The target is a DUF4267 domain-containing protein from Actinomycetes.

Target sequence: MEKEQARQLAETVAWGRIAIGVTALVAPTLPLRPWVGRDFAWQPRAKLLARSLGARDLALGIGVILALRHDGPVRGWVEGSGVADAGDCLSTLLAFGKLPKSGRWLVLLSAAGAAAAARIAAPAVD

Starting nanobody, numbered sequentially along the chain: QVQLQESGGGLVQAGGSLRLSCAASGNILGLLGMGWYRQAPGKEREFVAAIHWDFDTAYADSVKGRFTISRDNAKNTVYLQMNSLKPEDTAVYYCASDLEDYWGQGTQVTVSS

Modelled complex:
Amino acid sequence: MEKEQARQLAETVAWGRIAIGVTALVAPTLPLRPWVGRDFAWQPRAKLLARSLGARDLALGIGVILALRHDGPVRGWVEGSGVADAGDCLSTLLAFGKLPKSGRWLVLLSAAGAAAAARIAAPAVD
Amino acid sequence: QVQLQESGGGLVQAGGSLRLSCAASGNILGLLGMGWYRQAPGKEREFVAAIHWDFDTAYADSVKGRFTISRDNAKNTVYLQMNSLKPEDTAVYYCASDLEDYWGQGTQVTVSS
Repeated sequence: MEKEQARQLAETVAWGRIAIGVTALVAPTLPLRPWVGRDFAWQPRAKLLARSLGARDLALGIGVILALRHDGPVRGWVEGSGVADAGDCLSTLLAFGKLPKSGRWLVLLSAAGAAAAARIAAPAVD
Repeated sequence: QVQLQESGGGLVQAGGSLRLSCAASGNILGLLGMGWYRQAPGKEREFVAAIHWDFDTAYADSVKGRFTISRDNAKNTVYLQMNSLKPEDTAVYYCASDLEDYWGQGTQVTVSS
């Protein structure tokens, strides 16, 4: 992958991650509902964890954007984002049978796609 | 900022009904989700019911079939119709939006046997 394509892919994924992170901070039941179920998404403990995961995603996405804008090293932020997405895949797989039938696939495929994008882009972003 | 005001609590005999209201000031978040929680003395706060912007609803198992949540977007208000009330439903009921959990003083619901 060429450097400019990798940087564009990294930036696109980062903005998407920022949007998800902000959403989880201000409206945690929206990202939780398809992942863990509508009833569980409203539990105070689930909302707390969703906000914490949102903060994680926001920090990772902002890290990529800031590195791109300041011509700093981007690879570490992209790889860290990929590790987080792989962790989300693993967490979803470990609980797979207990998650909502449609939403578990949505989250699994989205996280796997983002992790794959990070793996493909990271060697070429710098 | 959204501010939430609960009303409609009171004392009722077992088997009776009450309707709680939650009026929200500011309406940008009326497109998200709003819900009800309750807390009995000495117990942890628990989820009761919620309704999302697309009118999708969620209920705790203990209230399914007895409670109905609805929303009036023109009035920016959410209602909780509580039927077939039991002494176990006695609690302070709090309204919350997805954006922020508002649980100021709440509204007391007391169900006598």

All structures and changes in binding described here are computed predictions, not measurements.

## Variant 1: Positions 33, 98 and 101

With Gly33→Thr, Asp98→Asn and Asp101→Thr, the nanobody's predicted affinity sinks far below that of the starting design, our first reference. In that design, Asp98 in CDR3 hydrogen-bonds to both the backbone and side chain of target Thr29, Asp101 forms a salt bridge with target Lys47, and Gly33 grazes target Trp42. The variant cannot be placed reliably. Removing two negative charges could be responsible, as could crowding the tryptophan.

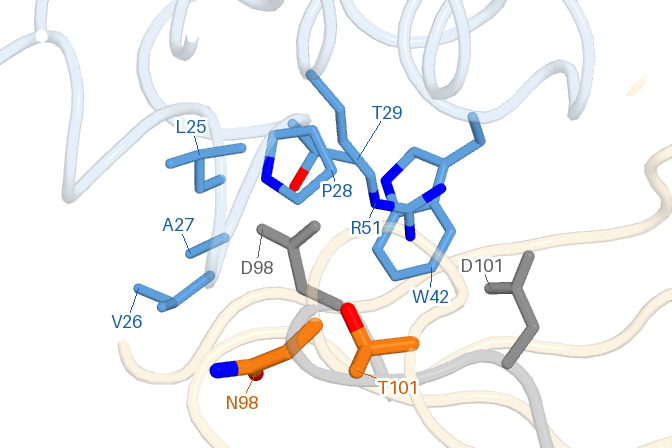
Asp98→Asn and Asp101→Thr overlaid on the reference pose, with old side chains gray, new ones orange and target residues, including Thr29, Trp42 and Arg51, blue. Each close-up shows one of several predicted models, with close polar atoms joined by dashes; some don't hold up in repeat predictions, and the text doesn't count them.

## Variant 2: Positions 56, 57 and 98

Checked in silico, Asp56→Pro, Thr57→Ser and Asp98→Arg look like a major downgrade. No convincing complex emerges. In the reference, Asp56 pairs with target Arg33 and Arg38, and the backbone of Thr57 bonds to that same Arg38. Losing two acids while adding an arginine plausibly suits this positively charged site poorly.

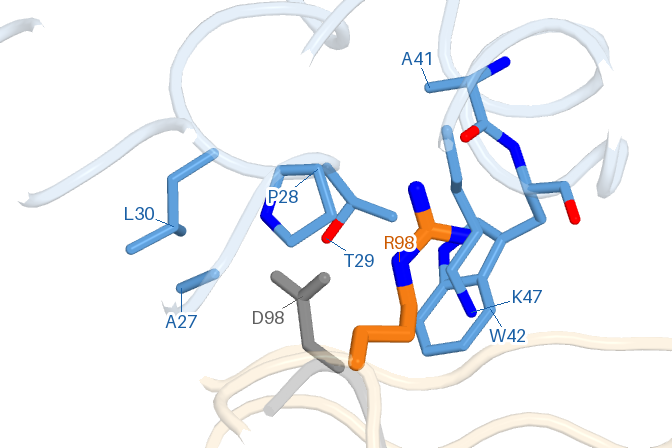
Asp98→Arg overlaid on the reference pose, near target Thr29, Trp42 and Lys47.

## Variant 3: Positions 98, 99 and 101

Together, Asp98→Trp, Leu99→Lys and Asp101→Glu are predicted to reduce affinity sharply. The binding geometry becomes uncertain, so only the old contacts offer clues. Tryptophan cannot accept the hydrogen bonds that aspartate can from target Thr29, and lysine brings a charge where Leu99 rested on hydrophobic target Val26. Glutamate keeps its charge but reaches farther.

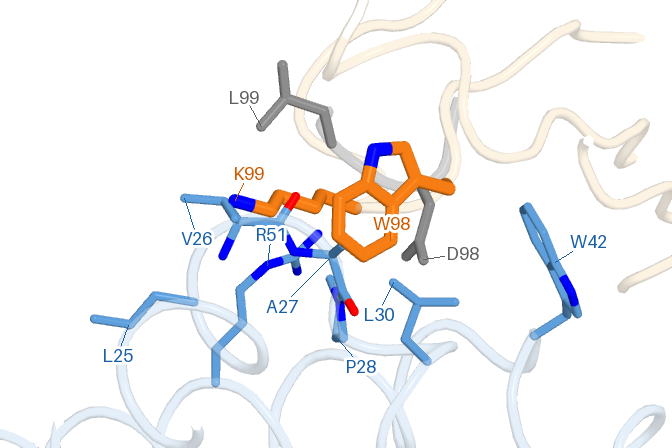
Asp98→Trp and Leu99→Lys overlaid on the reference pose, near target Val26, Pro28 and Trp42.

## Variant 4: Positions 33, 34 and 57

For Gly33→Pro, Met34→Ile and Thr57→Leu, the affinity prediction points steeply down. The variant has no dependable pose. Binder positions 33 and 34 lie at the edge of target Trp42, and replacing flexible glycine with rigid proline may distort CDR1 there, though this variant cannot separate the three substitutions.

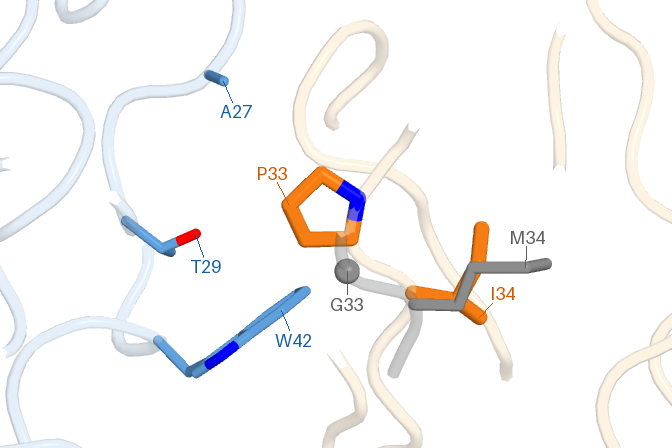
Gly33→Pro and Met34→Ile with target Ala27, Thr29 and Trp42.

## Variant 5: Position 100

Relative to the reference, Glu100→Tyr seems to favor complex formation in the model. The glutamate had no lasting contact, and the tyrosine only brushes target Arg51. Nearby, however, binder Asp98 now leans on target Pro28 and the backbone of binder Leu99 bonds to Arg51, while binder Tyr37 loses its hydrogen bond to target Lys47. The benefit may come from a better-seated CDR3. This variant becomes the reference.

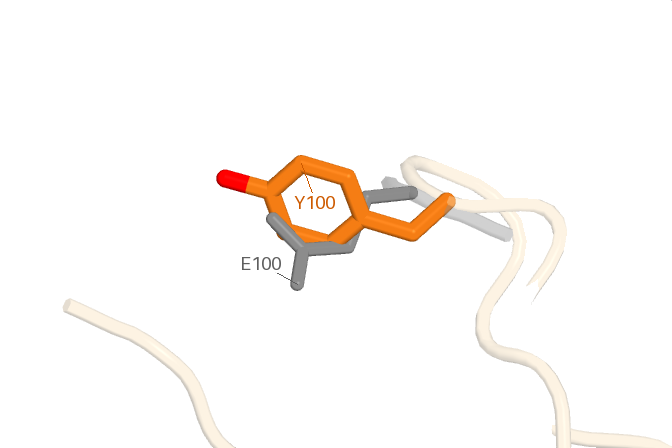
Glu100→Tyr, with no target residue close enough to draw.

## Variant 6: Position 53

Trp53→Tyr gives a binder expected to be on par with the reference. The smaller ring settles against target Leu30, which tryptophan only skimmed, but the closer contact brings no clear advantage. Trp53 stays.

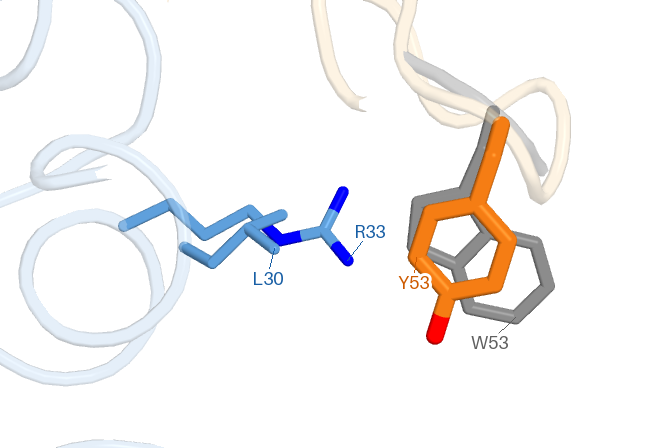
Trp53→Tyr with target Leu30 and Arg33.

## Variant 7: Position 58

The Ala58→Ile variant's computed affinity falls far below the reference. Alanine's methyl group sits against target Arg38, whereas isoleucine leaves no credible docking arrangement. There is probably too little room for a larger, branched side chain.

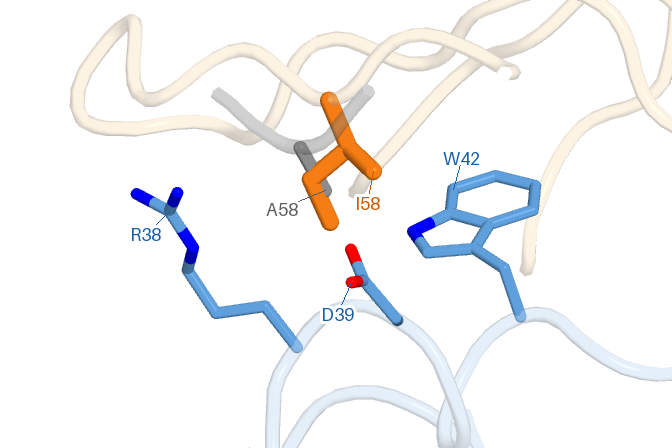
Ala58→Ile with target Arg38, Asp39 and Trp42.

## Variant 8: Position 52

In silico, His52→Tyr looks like an upgrade. Histidine hydrogen-bonded to target Thr29 and Arg33. Tyrosine instead bonds to target Trp42 and the backbone of target Arg38, while lying against both residues and Arg33. Its longer reach and terminal hydroxyl appear to suit this pocket. An unfavorable approach between binder Asp61 and target Asp39 also disappears. Tyr52 is carried forward.

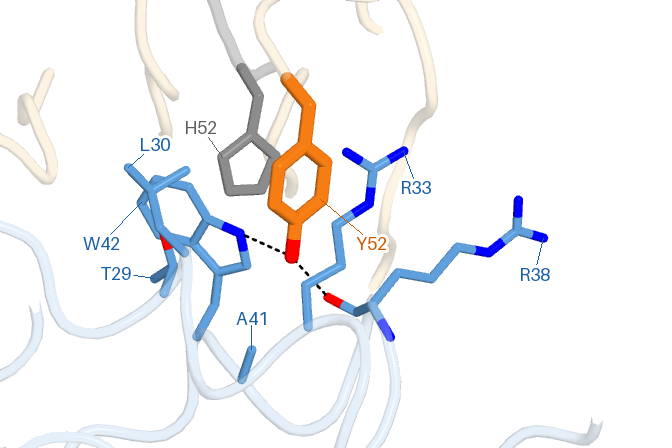
His52→Tyr with target Thr29, Arg33, Arg38 and Trp42.

## Variant 9: Positions 28, 34 and 53

The substitutions Ile28→Pro, Met34→Ile and Trp53→Tyr enhance predicted affinity. Tyr53 again meets target Leu30, but Pro28 has no stable partner and Ile34, like methionine, hardly reaches target Trp42. Binder Tyr59 and Lys64 even lose their bonds to target Asp39.

Since Tyr53 alone was neutral earlier, the contacts do not explain the gain, which might involve the shape of CDR1. All three substitutions enter the reference.

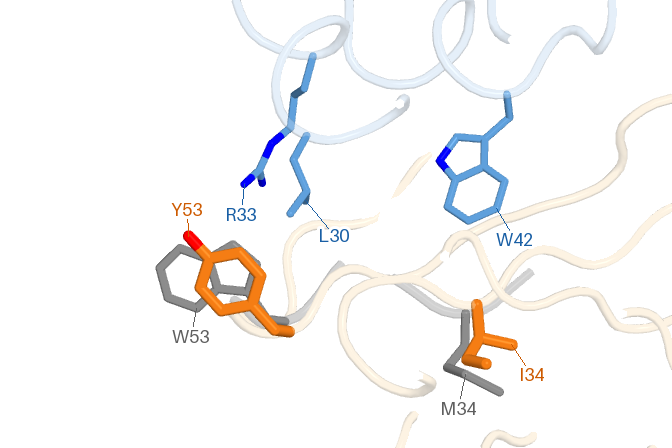
Trp53→Tyr and Met34→Ile with target Leu30, Arg33 and Trp42.

## Variant 10: Positions 30, 55 and 57

For Gly30→Ser, Phe55→Gly and Thr57→Leu, the affinity prediction is flat. Positions 30 and 55 have no persistent contact before or after, and position 57 holds target Arg38 through its backbone, which leucine does too. Gains elsewhere, including a salt bridge from binder Glu44 to target Arg45, come with lost packing between binder Ala58 and Arg38. The reference is unchanged.

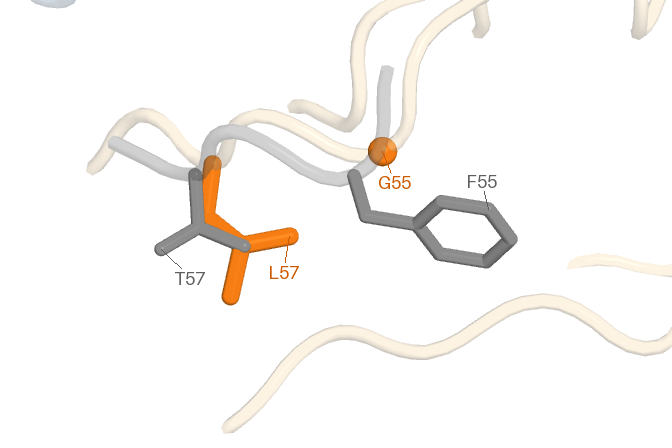
Thr57→Leu and Phe55→Gly, with no target residue near enough to show.

## Variant 11: Positions 99 and 101

Compared with the reference, Leu99→Val with Asp101→Ile seems to disfavor the modelled complex. Valine still contacts target Val26, but isoleucine gives up the salt bridges to target Lys47 and Arg51. Binder Tyr100 also loses its packing and backbone hydrogen bond with Val26. New bonds elsewhere, including one from binder Asp98 to Lys47, apparently fail to compensate, and the pair is dropped.

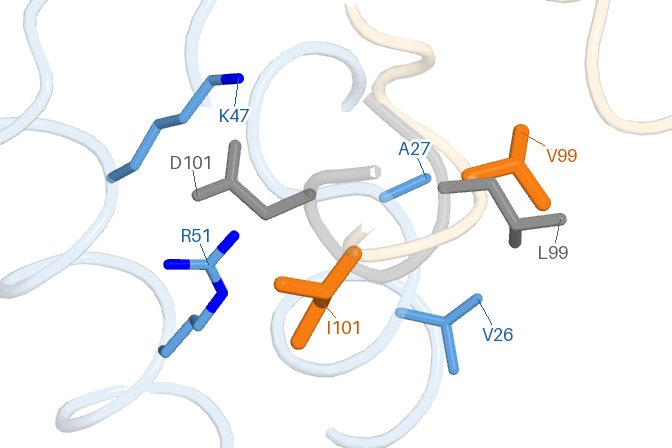
Leu99→Val and Asp101→Ile with target Val26, Lys47 and Arg51.

## Variant 12: Position 98

Asp98→Phe yields a binder expected to be much looser than the reference. Aspartate nestles against target Ala27, Pro28, Thr29 and Trp42, hydrogen-bonding to Thr29. Phenylalanine is bulkier, cannot make those bonds and leaves the pose unresolved. This isolates position 98 and suggests that losing Asp98 also hurt the first three variants.

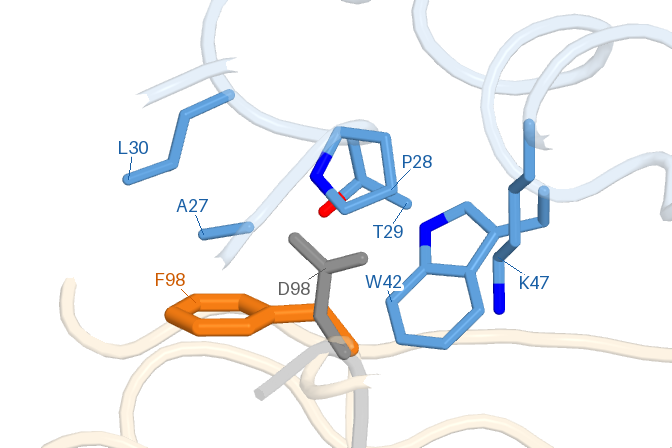
Asp98→Phe with target Ala27, Pro28, Thr29 and Trp42.

## Variant 13: Positions 50 and 52

With Ala50→Gly and Tyr52→Phe, modelled affinity drops below the reference. Glycine removes a methyl group that pressed on target Trp42, and binder Tyr37 stops packing there too. Phenylalanine keeps much of the ring contact but, lacking a hydroxyl, loses the hydrogen bonds to Trp42 and the target's Arg38 backbone. Either substitution could account for the loss, and neither is kept.

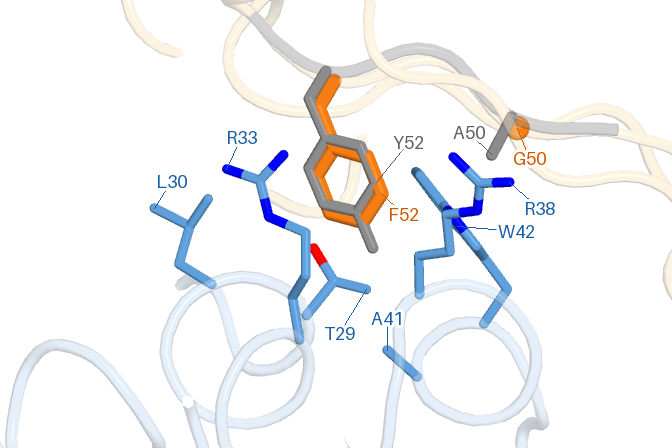
Tyr52→Phe and Ala50→Gly with target Arg33, Arg38 and Trp42.

## Variant 14: Positions 33 and 57

Checked computationally, Gly33→Ser with Thr57→Leu looks like an improvement. Serine rests against target Trp42, which glycine scarcely reached, and Leu57 preserves the backbone bond to target Arg38. Binder Tyr59 and Lys64 reconnect with target Asp39, and binder Asp98 gains a salt bridge to target Lys47.

Serine may fill a space that suits threonine and proline poorly, although none of them is tested alone. Both substitutions join the reference.

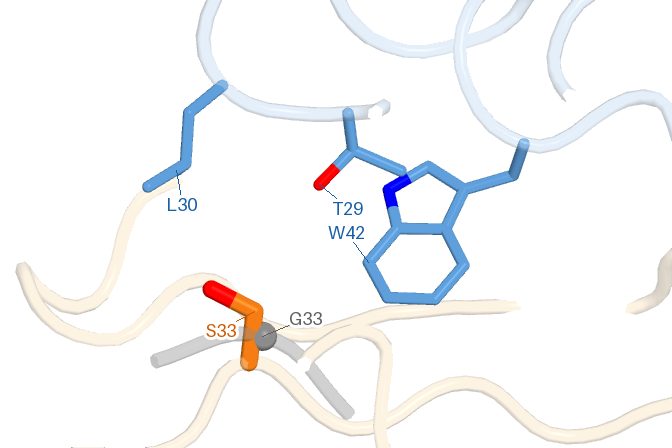
Gly33→Ser with target Thr29, Leu30 and Trp42.

## Variant 15: Positions 55, 56 and 100

Phe55→Gly, Asp56→Glu and Tyr100→Phe are together predicted to enhance affinity. The longer Glu56 retains the salt bridges to target Arg33 and Arg38 and adds packing against Arg38. Phe100 holds target Val26 as tyrosine did, suggesting the hydroxyl is dispensable, and position 55 still has no regular partner. Binder Asp101 loses its salt bridge to target Lys47. The extra packing is a plausible cause, but the credit belongs to the set, which becomes the reference.

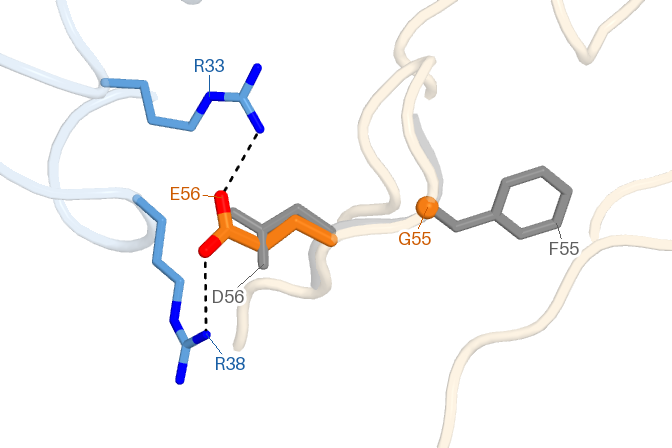
Asp56→Glu and Phe55→Gly with target Arg33 and Arg38.

## Variant 16: Position 35

For Gly35→Asp, computed affinity is sharply down. Glycine sits just within reach of target Trp42, and with aspartate no trustworthy pose is found. The substitution probably forces a charge into a tight, largely nonpolar space. Gly35 stays.

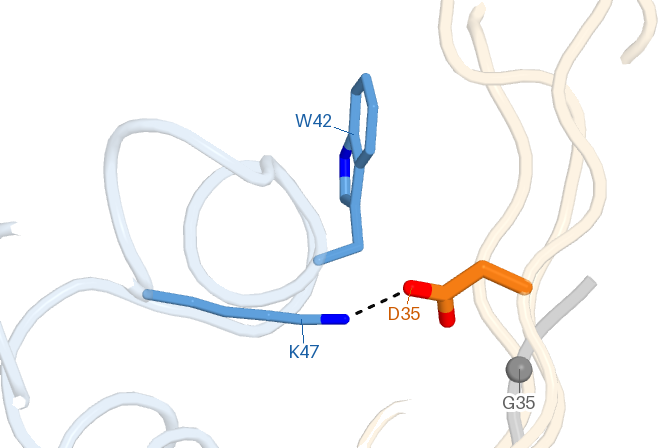
Gly35→Asp with target Trp42 and Lys47.

## What this target wants

The best design overall is variant 15, which has a confidently modelled interface and is predicted to bind far better than the start. It carries Ile28→Pro, Gly33→Ser, Met34→Ile, His52→Tyr, Trp53→Tyr, Phe55→Gly, Asp56→Glu, Thr57→Leu and Glu100→Phe.

Final sequence: QVQLQESGGGLVQAGGSLRLSCAASGNPLGLLSIGWYRQAPGKEREFVAAIYYDGELAYADSVKGRFTISRDNAKNTVYLQMNSLKPEDTAVYYCASDLFDYWGQGTQVTVSS

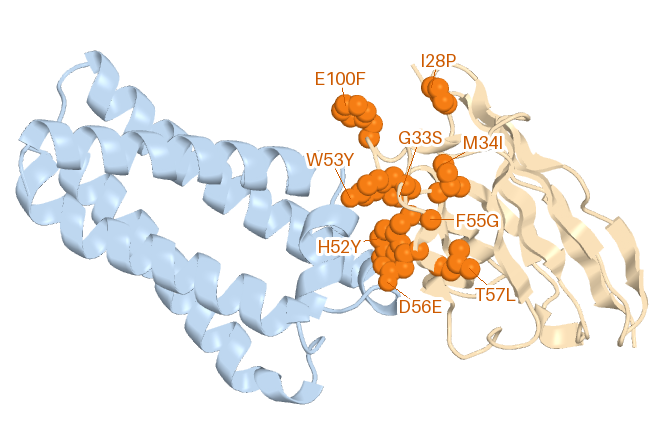
The final complex, with the target pale blue, the binder pale orange and side chains that differ from the start as orange spheres.

The predictions favor a snug enclosure for target Trp42, built from the binder's aromatic Tyr37, Phe47 and Tyr52 and its small Ser33 and Ala50, with the Tyr52 hydroxyl adding hydrogen bonds.

Around that core, they favor acids facing the target's positive charges: binder Asp54 and Glu56 at the target's Arg33 and Arg38 patch, Glu44 at target Arg45, and Asp101 at target Arg51. Binder Asp98, bonded to target Thr29, looks especially hard to replace, as every variant without it fares far worse. Nonpolar packing completes the site, with binder Leu99 and Phe100 on target Val26 and Tyr53 on target Leu30.

Binder positions 55 and 57 appear tolerant of different side chains. The predictions argue against bulk at 58, an acid in place of Gly35, and combinations that strip away the acidic contacts or loosen the fit around target Trp42.